A binder for this site on a DUF1902 domain-containing protein from Pasteurellaceae faces mixed chemistry: a strand with aromatic side chains and backbone groups available for hydrogen bonding, a lysine-bearing loop, and helices carrying both hydrophobic and charged residues. The binder here is a 124-residue nanobody (VHH). All structures, and all judgments of whether a mutation raises, lowers or preserves binding, are computed rather than measured.

Target sequence: MKKYRKLIRCMAYKKGNLYIAICLDLSLAAQGDTMDEAIEKLDGQIKDFIAEVNAEPQHASQLLNRPAPLSLWVKYYWFKFLSAKNGNKKGVSFFEEDCYA

Starting nanobody: QVKLEESGGGLVQAGGSLRLSCAASERTSSIYAMAWFRQAPGAEREFVAVIIWSSGSTYYADSVKGRFTISRDNAKVTVYLQMNNLKREDTAVYFCAVLLRKYYSTDSEEYDYWGQGTQVTVSS

Here is the predicted structure of the unmutated complex.
């Protein structure tokens, strides 16, 4: 039986010559030379962190409560808004994962 | 290679409905997302809707939210677009697209394979 489920909301965007990937629900970040590289690095960090949480299940809800700063949440929803309004928004991507602890 | 075949386009009066279909080839087991885009004459291709294949999660452009519904049939590897309450501004060639990488975007350049397109014309 699953003990705890958390939706992990993430974005990735181009910044200068790099791509930045941010996990908003866990305050994790990665960068890469391509969108795919940044996202794959971030995905690895997410999986590693969830493994650490699962090693201490008695503290899972506390360990999982580390949302990103408000400014990044504002950026996330701003990008979502622009993407829905402008049906060809360049340099921004999203992904979501369900994690179980 | 993924081959995509759209169908279901046509002529419809404003306020009417159409249902588009897009079938993918059997070589699509790595599909992350399938999407619909549209292109009106003289305009850039614009995002309409996307469905994440594994979860069934959907996202829509504001211009179609509440009127269009994207759905899928896993067994047939087919995506659908139910278009209700059609308006003249919905007139366009509608394209099906596939994204194999583990994210989604409204940027058409991020999509890996495209169908030929199907014309939807909404008359007043």
């Amino acid at each position: 039986m699953k003990k705890y489920r958390k939706l992990i909301r993430c974005m990735a965007y181009k910044k200068g010559n790099l791509y930045i990937a941010i996990c908003l629900d866990l305050s994790l970040a990665a960068q890469g030379d391509t969108m795919d590289e940044a996202i794959e690095k971030l995905d690895g960090q997410i999986k590693d962190f969830i493994a650490e949480v699962n090693a201490e299940p008695q503290h899972a809800s506390q360990l999982l409560n580390r949302p990103a700063p408000l400014s990044l949440w504002v950026k996330y929803y701003w990008f979502k808004f622009l993407s829905a309004k402008n049906g060809n928004k360049k340099g921004v991507s999203f992904f979501e994962e369900d994690c179980y602890a | 290679q993924v081959k995509l075949e759209e169908s279901g386009g046509g002529l419809v009066q404003a306020g009417g409905s159409l249902r588009l279909s897009c079938a993918a080839s059997e070589r699509t087991s790595s599909i992350y997302a399938m999407a619909w885009f549209r292109q009106a004459p003289g305009a850039e291709r614009e995002f309409v809707a996307v469905i994440i294949w594994s979860s069934g999660s959907t996202y829509y452009a504001d211009s179609v939210k509440g009127r269009f519904t994207i759905s899928r049939d896993n067994a047939k590897v087919t995506v659908y677009l139910q278009m209700n309450n059609l308006k003249r501004e919905d007139t366009a060639v509608y394209f099906c697209a596939v994204l194999l990488r583990k994210y989604y975007s409204t940027d058409s350049e991020e999509y890996d394979y495209w169908g030929q397109g199907t014309q939807v014309t909404v008359s007043s």

Numbering runs sequentially along each chain and follows no antibody scheme. Each mutant is made from the best design so far and compared with it, and every mutation is in the nanobody.

The CDR3 pair R101K and Y103M is predicted to be strongly affinity-reducing. In the starting design, Arg101 rests against the target's Asp36, and Tyr103 lies across its Met35, Ile39 and Ser93. The mutant cannot be placed reliably on the target. Lysine keeps the charge and methionine offers a hydrophobic chain, but neither keeps the original flat group, so shape may matter at one or both positions.

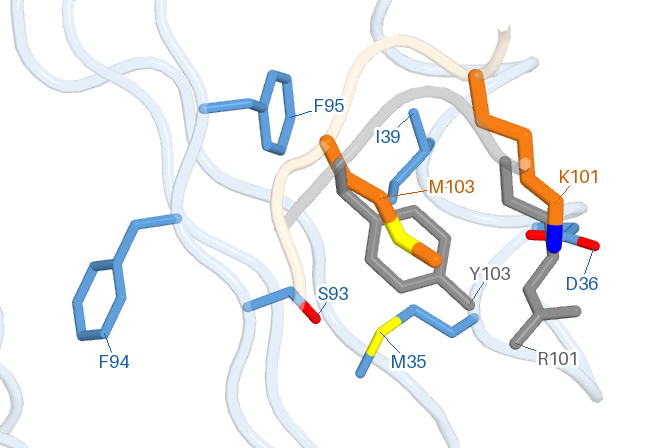
R101K and Y103M near the target's Met35, Asp36, Ile39 and Ser93, with old side chains gray, new ones orange and target residues blue. In every panel, a dashed line is a polar contact in that particular model; the text counts only contacts that most of the models share.

By the model's reckoning, the mutant with Y103W and S105R binds far more weakly than the best design so far. Beside Tyr103 in CDR3, Ser105 hydrogen-bonds to the backbone of the target's Val92. Both replacements are bulkier, and no dependable binding geometry emerges. Crowding is plausible, although it cannot be assigned to either mutation.

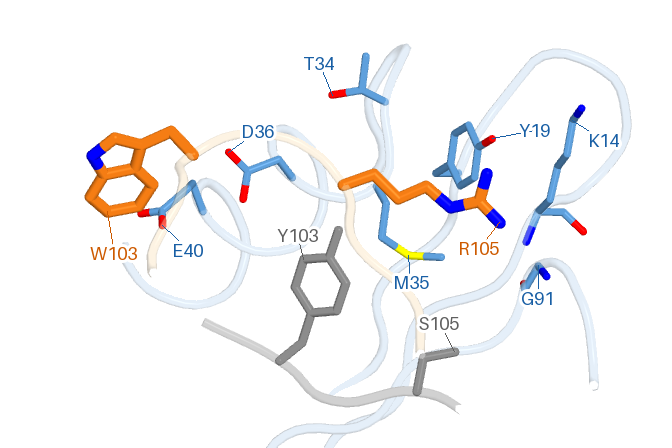
Y103W and S105R, overlaid on the earlier pose, with the target's Met35, Asp36 and Gly91.

T106S is expected to weaken binding greatly. Thr106, in CDR3, sits against the target's helical Ser83 and hydrogen-bonds to the backbone of Lys89 in the adjoining loop. Serine retains the hydroxyl, yet the mutant has no trustworthy pose. Threonine's methyl group may supply packing or hold the hydroxyl in position.

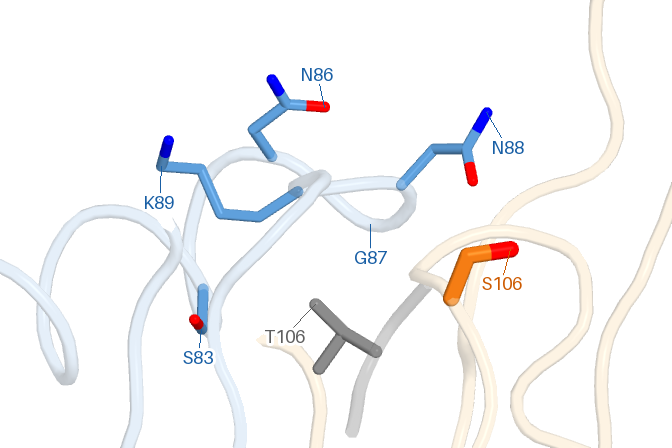
T106S, overlaid on the earlier pose, with the target's Ser83 and Lys89.

The predicted effect of R101L with D107E, both in CDR3, is that binding gets much weaker. Leucine removes the positive charge next to the target's Asp36. Glutamate lengthens Asp107, which lies against the target's Lys90 and forms a salt bridge with it. The complex becomes too uncertain to interpret, and either change could be responsible.

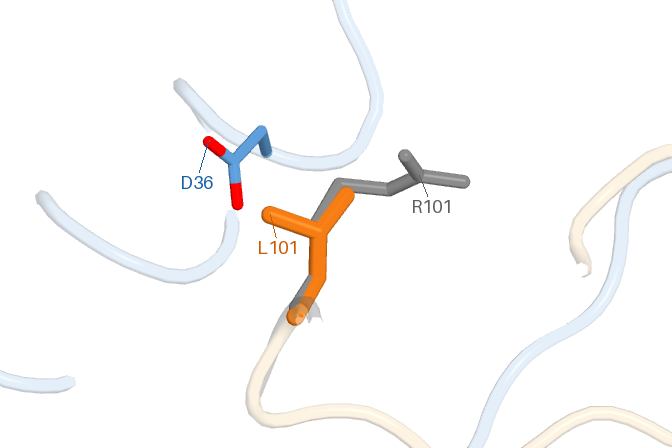
R101L, overlaid on the earlier pose, with the target's Asp36.

The combination of K102S and D107L is computed to be severely affinity-reducing, with no convincing placement of the mutant. Lys102 in CDR3 only grazes the target's Ile39 and Phe95 in the starting design, whereas leucine at 107 cannot form the salt bridge to the target's Lys90. That loss is the more obvious suspect, but it is not tested separately here.

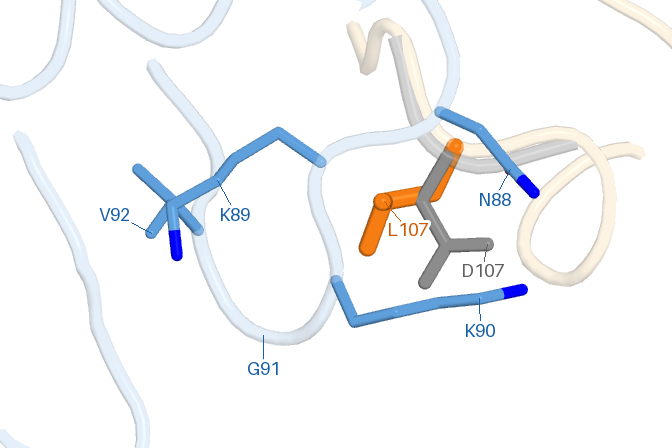
D107L, overlaid on the earlier pose, with the target's Lys89, Lys90 and Gly91.

According to the model, the Y32W mutant is a far weaker binder than the best design so far. Tyr32, in CDR1, makes only glancing contact with the target's Phe95 and Glu96, and with tryptophan the pose is unresolved. Such light contacts do not explain so large an effect.

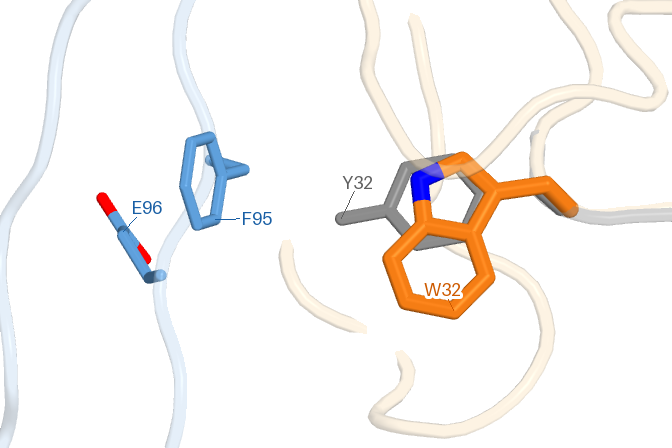
Y32W, overlaid on the earlier pose, with the target's Phe95 and Glu96.

Y104W is expected to strengthen binding. Tyr104, in CDR3, hydrogen-bonds to the target's Lys80, packs against its Phe94 and pairs with the Phe94 backbone. Tryptophan preserves both interactions with Phe94 and exchanges the hydrogen bond to Lys80 for packing. The broader indole ring may suit the lysine's long aliphatic chain. This mutant becomes the best design so far.

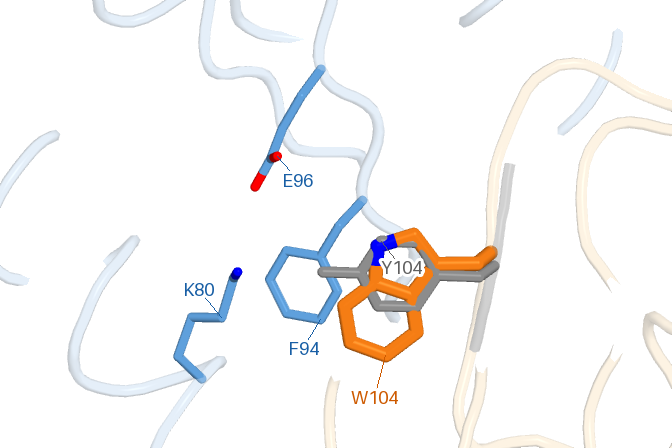
Y104W with the target's Lys80, Phe94 and Glu96.

With D107G and E110D together in CDR3, binding is predicted to get weaker. Glycine gives up the packing and salt bridge with the target's Lys90, and Asp110 loses the marginal contact that Glu110 has with the target's Met35 and Ser93. The nanobody framework also lets go of the target loop: Glu44 loses its hydrogen bond to Asn88, Glu46 its packing on Gly87, and Phe47 its backbone hydrogen bond with Gly87. These CDR3 positions may therefore help support neighboring contacts.

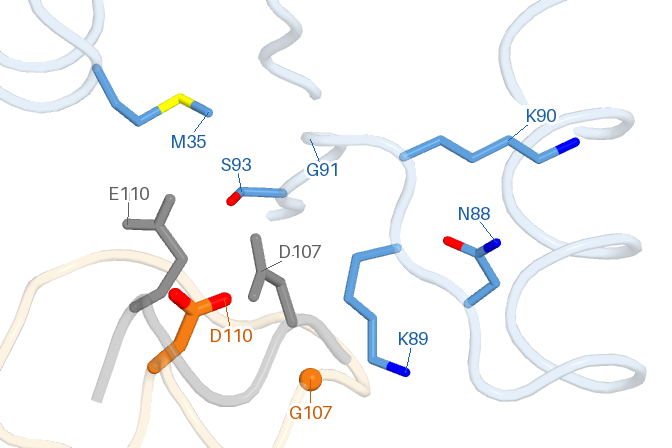
D107G and E110D with the target's Met35, Lys90 and Ser93.

The CDR2 pair I52V and S55N is predicted to be affinity-enhancing. Neither original residue touches the target consistently. Afterwards, Val52 brushes the target's Glu96, and Asn55 lightly meets its Leu7, Glu96 and Asp98, while the framework's Glu44 loses its hydrogen bond to the target's Asn88. These faint contacts hardly account for the gain, and neither mutation can be credited alone. Both are carried forward alongside Y104W.

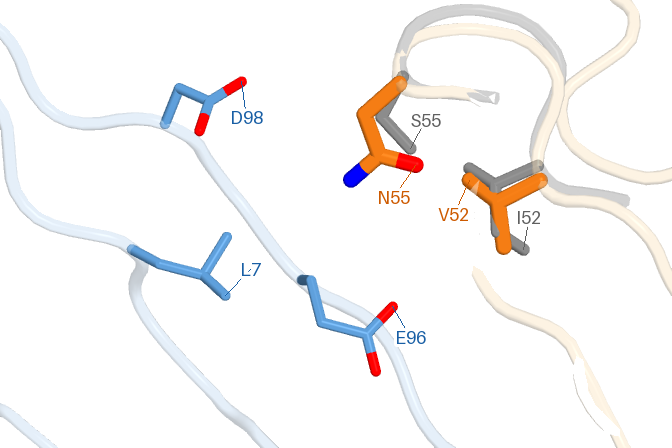
I52V and S55N with the target's Leu7, Glu96 and Asp98.

As modelled, the D107Q mutant binds far more weakly than the best design so far. In that design, Asp107 hydrogen-bonds to the backbone of the target's Gly91 as well as packing and pairing charges with Lys90. Glutamine is longer and neutral, and yields no reliable complex. This single mutation shows that the position is sensitive in its own right, probably to charge, reach or both.

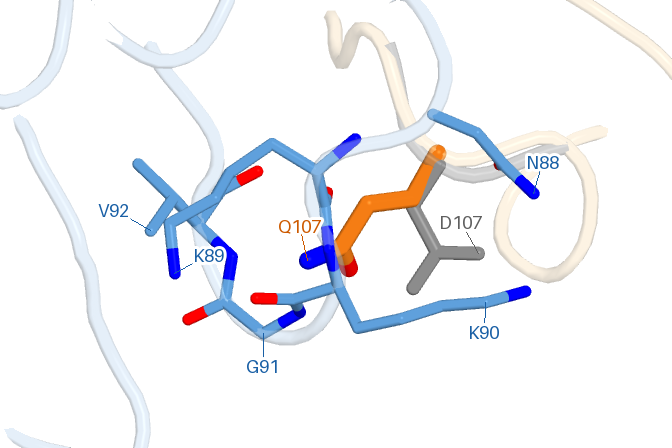
D107Q, overlaid on the earlier pose, with the target's Lys90 and Gly91.

Y32Q with Y59I is expected to weaken binding sharply. Tyr32 in CDR1 now packs against the target's Phe95 and hydrogen-bonds to the Glu96 backbone, while Tyr59 in CDR2 also hydrogen-bonds to Glu96. The mutant has no well-defined position on the target. Glutamine lacks the aromatic ring and isoleucine the hydroxyl, so either could loosen the hold on this strand.

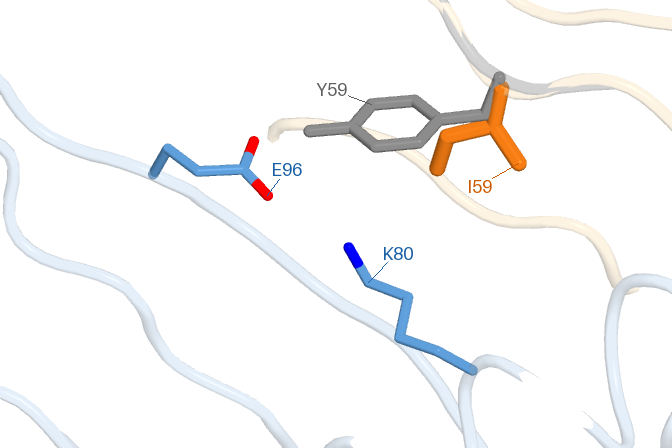
Y59I, overlaid on the earlier pose, with the target's Lys80 and Glu96.

The modelled result of T106L is a large drop in binding. Leucine has no hydroxyl to offer the backbone of the target's Lys89 and brings extra bulk beside Ser83; no credible pose is found. Since the smaller serine also fares badly, this CDR3 position appears to need threonine's combination of a hydroxyl and a compact branch.

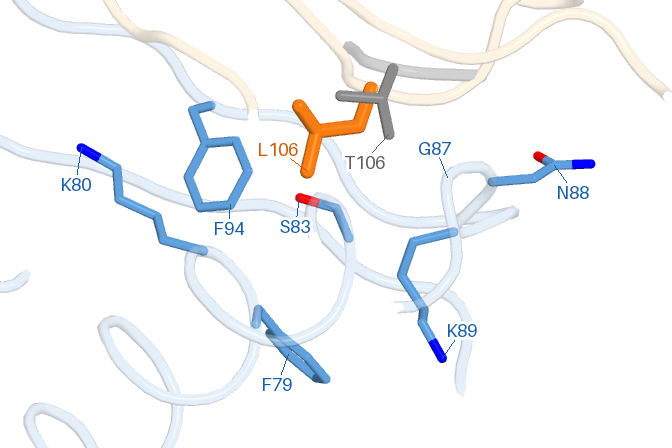
T106L with the target's Ser83, Lys89 and Phe94.

E109D is computed to be roughly affinity-neutral. Glu109, in CDR3, forms a salt bridge with the target's Lys90, and the shorter aspartate keeps it, while the nanobody's Ser108 gains a hydrogen bond to the target's Asn88. The flexible lysine can presumably reach either acid. With no clear advantage, the mutation is not retained.

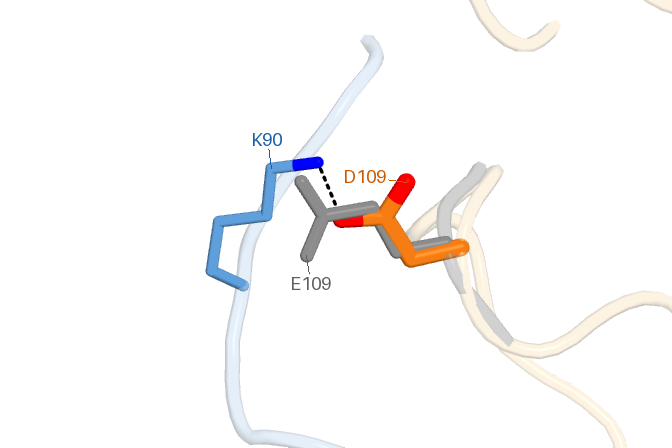
E109D with the target's Lys90.

By the model's estimate, the mutant combining Y32L and T106L is a much weaker binder than the best design so far. It removes the CDR1 ring from the target's Phe95 and the CDR3 hydroxyl from the backbone of its Lys89, and cannot be positioned with confidence. T106L alone has a similar effect, so little can be learned about Leu32.

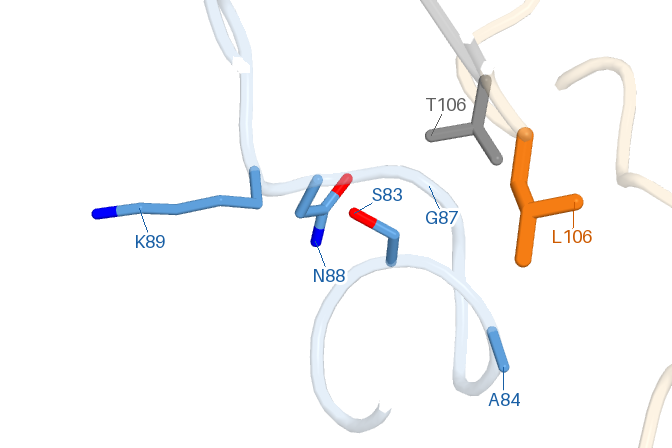
T106L with the target's Ser83, Gly87 and Lys89.

The reversion W104Y is expected to leave binding about unchanged. Tyrosine gives up tryptophan's packing on the target's Lys80 but hydrogen-bonds to Lys80 and Glu96, packs against Phe94, Phe95 and Glu96, and keeps the backbone pairing with Phe94. The nanobody's Tyr59 trades its hydrogen bond with Glu96 for packing on Lys80 and hydrogen bonds to the Lys80 and Ala84 backbones. Tryptophan's earlier advantage may thus depend on context, since CDR2 has changed in between. Trp104 is retained.

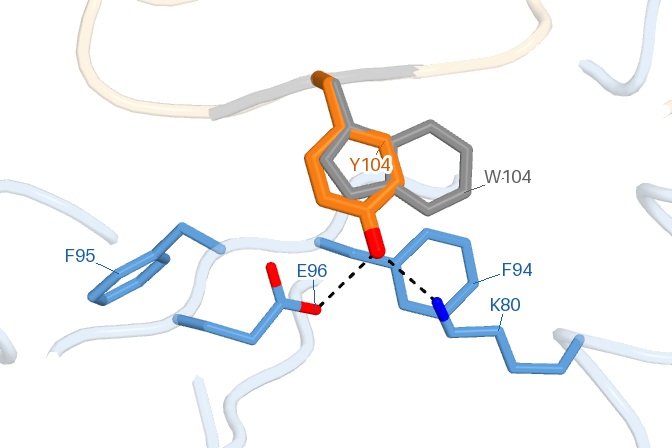
W104Y with the target's Lys80, Phe94, Phe95 and Glu96.

With K102R and D107K in CDR3, binding is predicted to become far weaker. Lys102 now forms a salt bridge with the target's Asp43, close to the like charge of its Lys47. Arginine preserves that charge, whereas lysine at 107 replaces an acid facing the target's Lys90 with a base. No dependable pose results. Repulsion at 107 is a reasonable inference, although Arg102 may contribute.

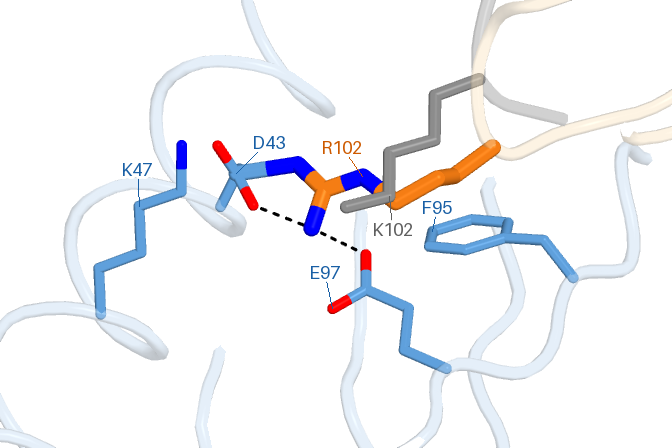
K102R with the target's Asp43 and Lys47.

The best design overall carries I52V, S55N and Y104W. It is predicted to bind far better than the starting nanobody, and its modelled interface is of moderate confidence.

Final nanobody: QVKLEESGGGLVQAGGSLRLSCAASERTSSIYAMAWFRQAPGAEREFVAVIVWSNGSTYYADSVKGRFTISRDNAKVTVYLQMNNLKREDTAVYFCAVLLRKYWSTDSEEYDYWGQGTQVTVSS

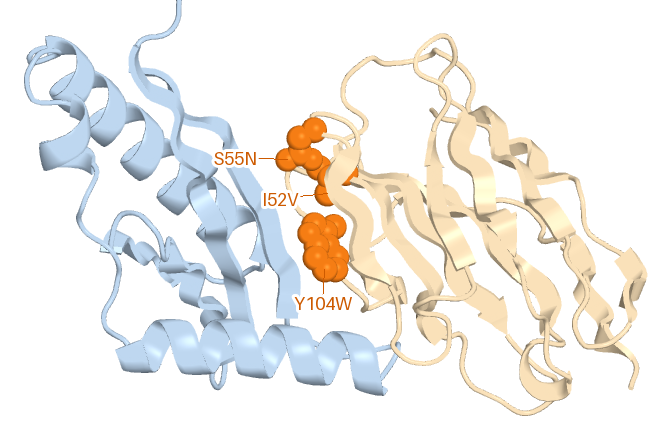
The final complex, with the target pale blue, the nanobody pale orange, and the I52V, S55N and Y104W side chains as orange spheres.

The predictions favor a binder whose CDR3 follows the target's strand from Val92 to Phe95 and grips the loop before it. Position 104 suits an aromatic side chain, tryptophan or tyrosine, against the target's Lys80 and Phe94. Position 106 favors threonine between the target's Ser83 and Lys89, and the target's Lys90 calls for acids: aspartate at 107 and either glutamate or aspartate at 109. Tyr32 is best kept against the target's Phe95, with Val52 and Asn55 together in CDR2. The nanobody's Tyr59, Arg101, Lys102, Tyr103 and Ser105 are also worth keeping, although they are varied only in pairs, and its framework adds backbone hydrogen bonds from Phe47 and Asp62 to the target's Gly87 and Ala84. The changes to avoid, on these predictions, are removing or reversing the charge at 107, shrinking or enlarging Thr106, and placing tryptophan at 32.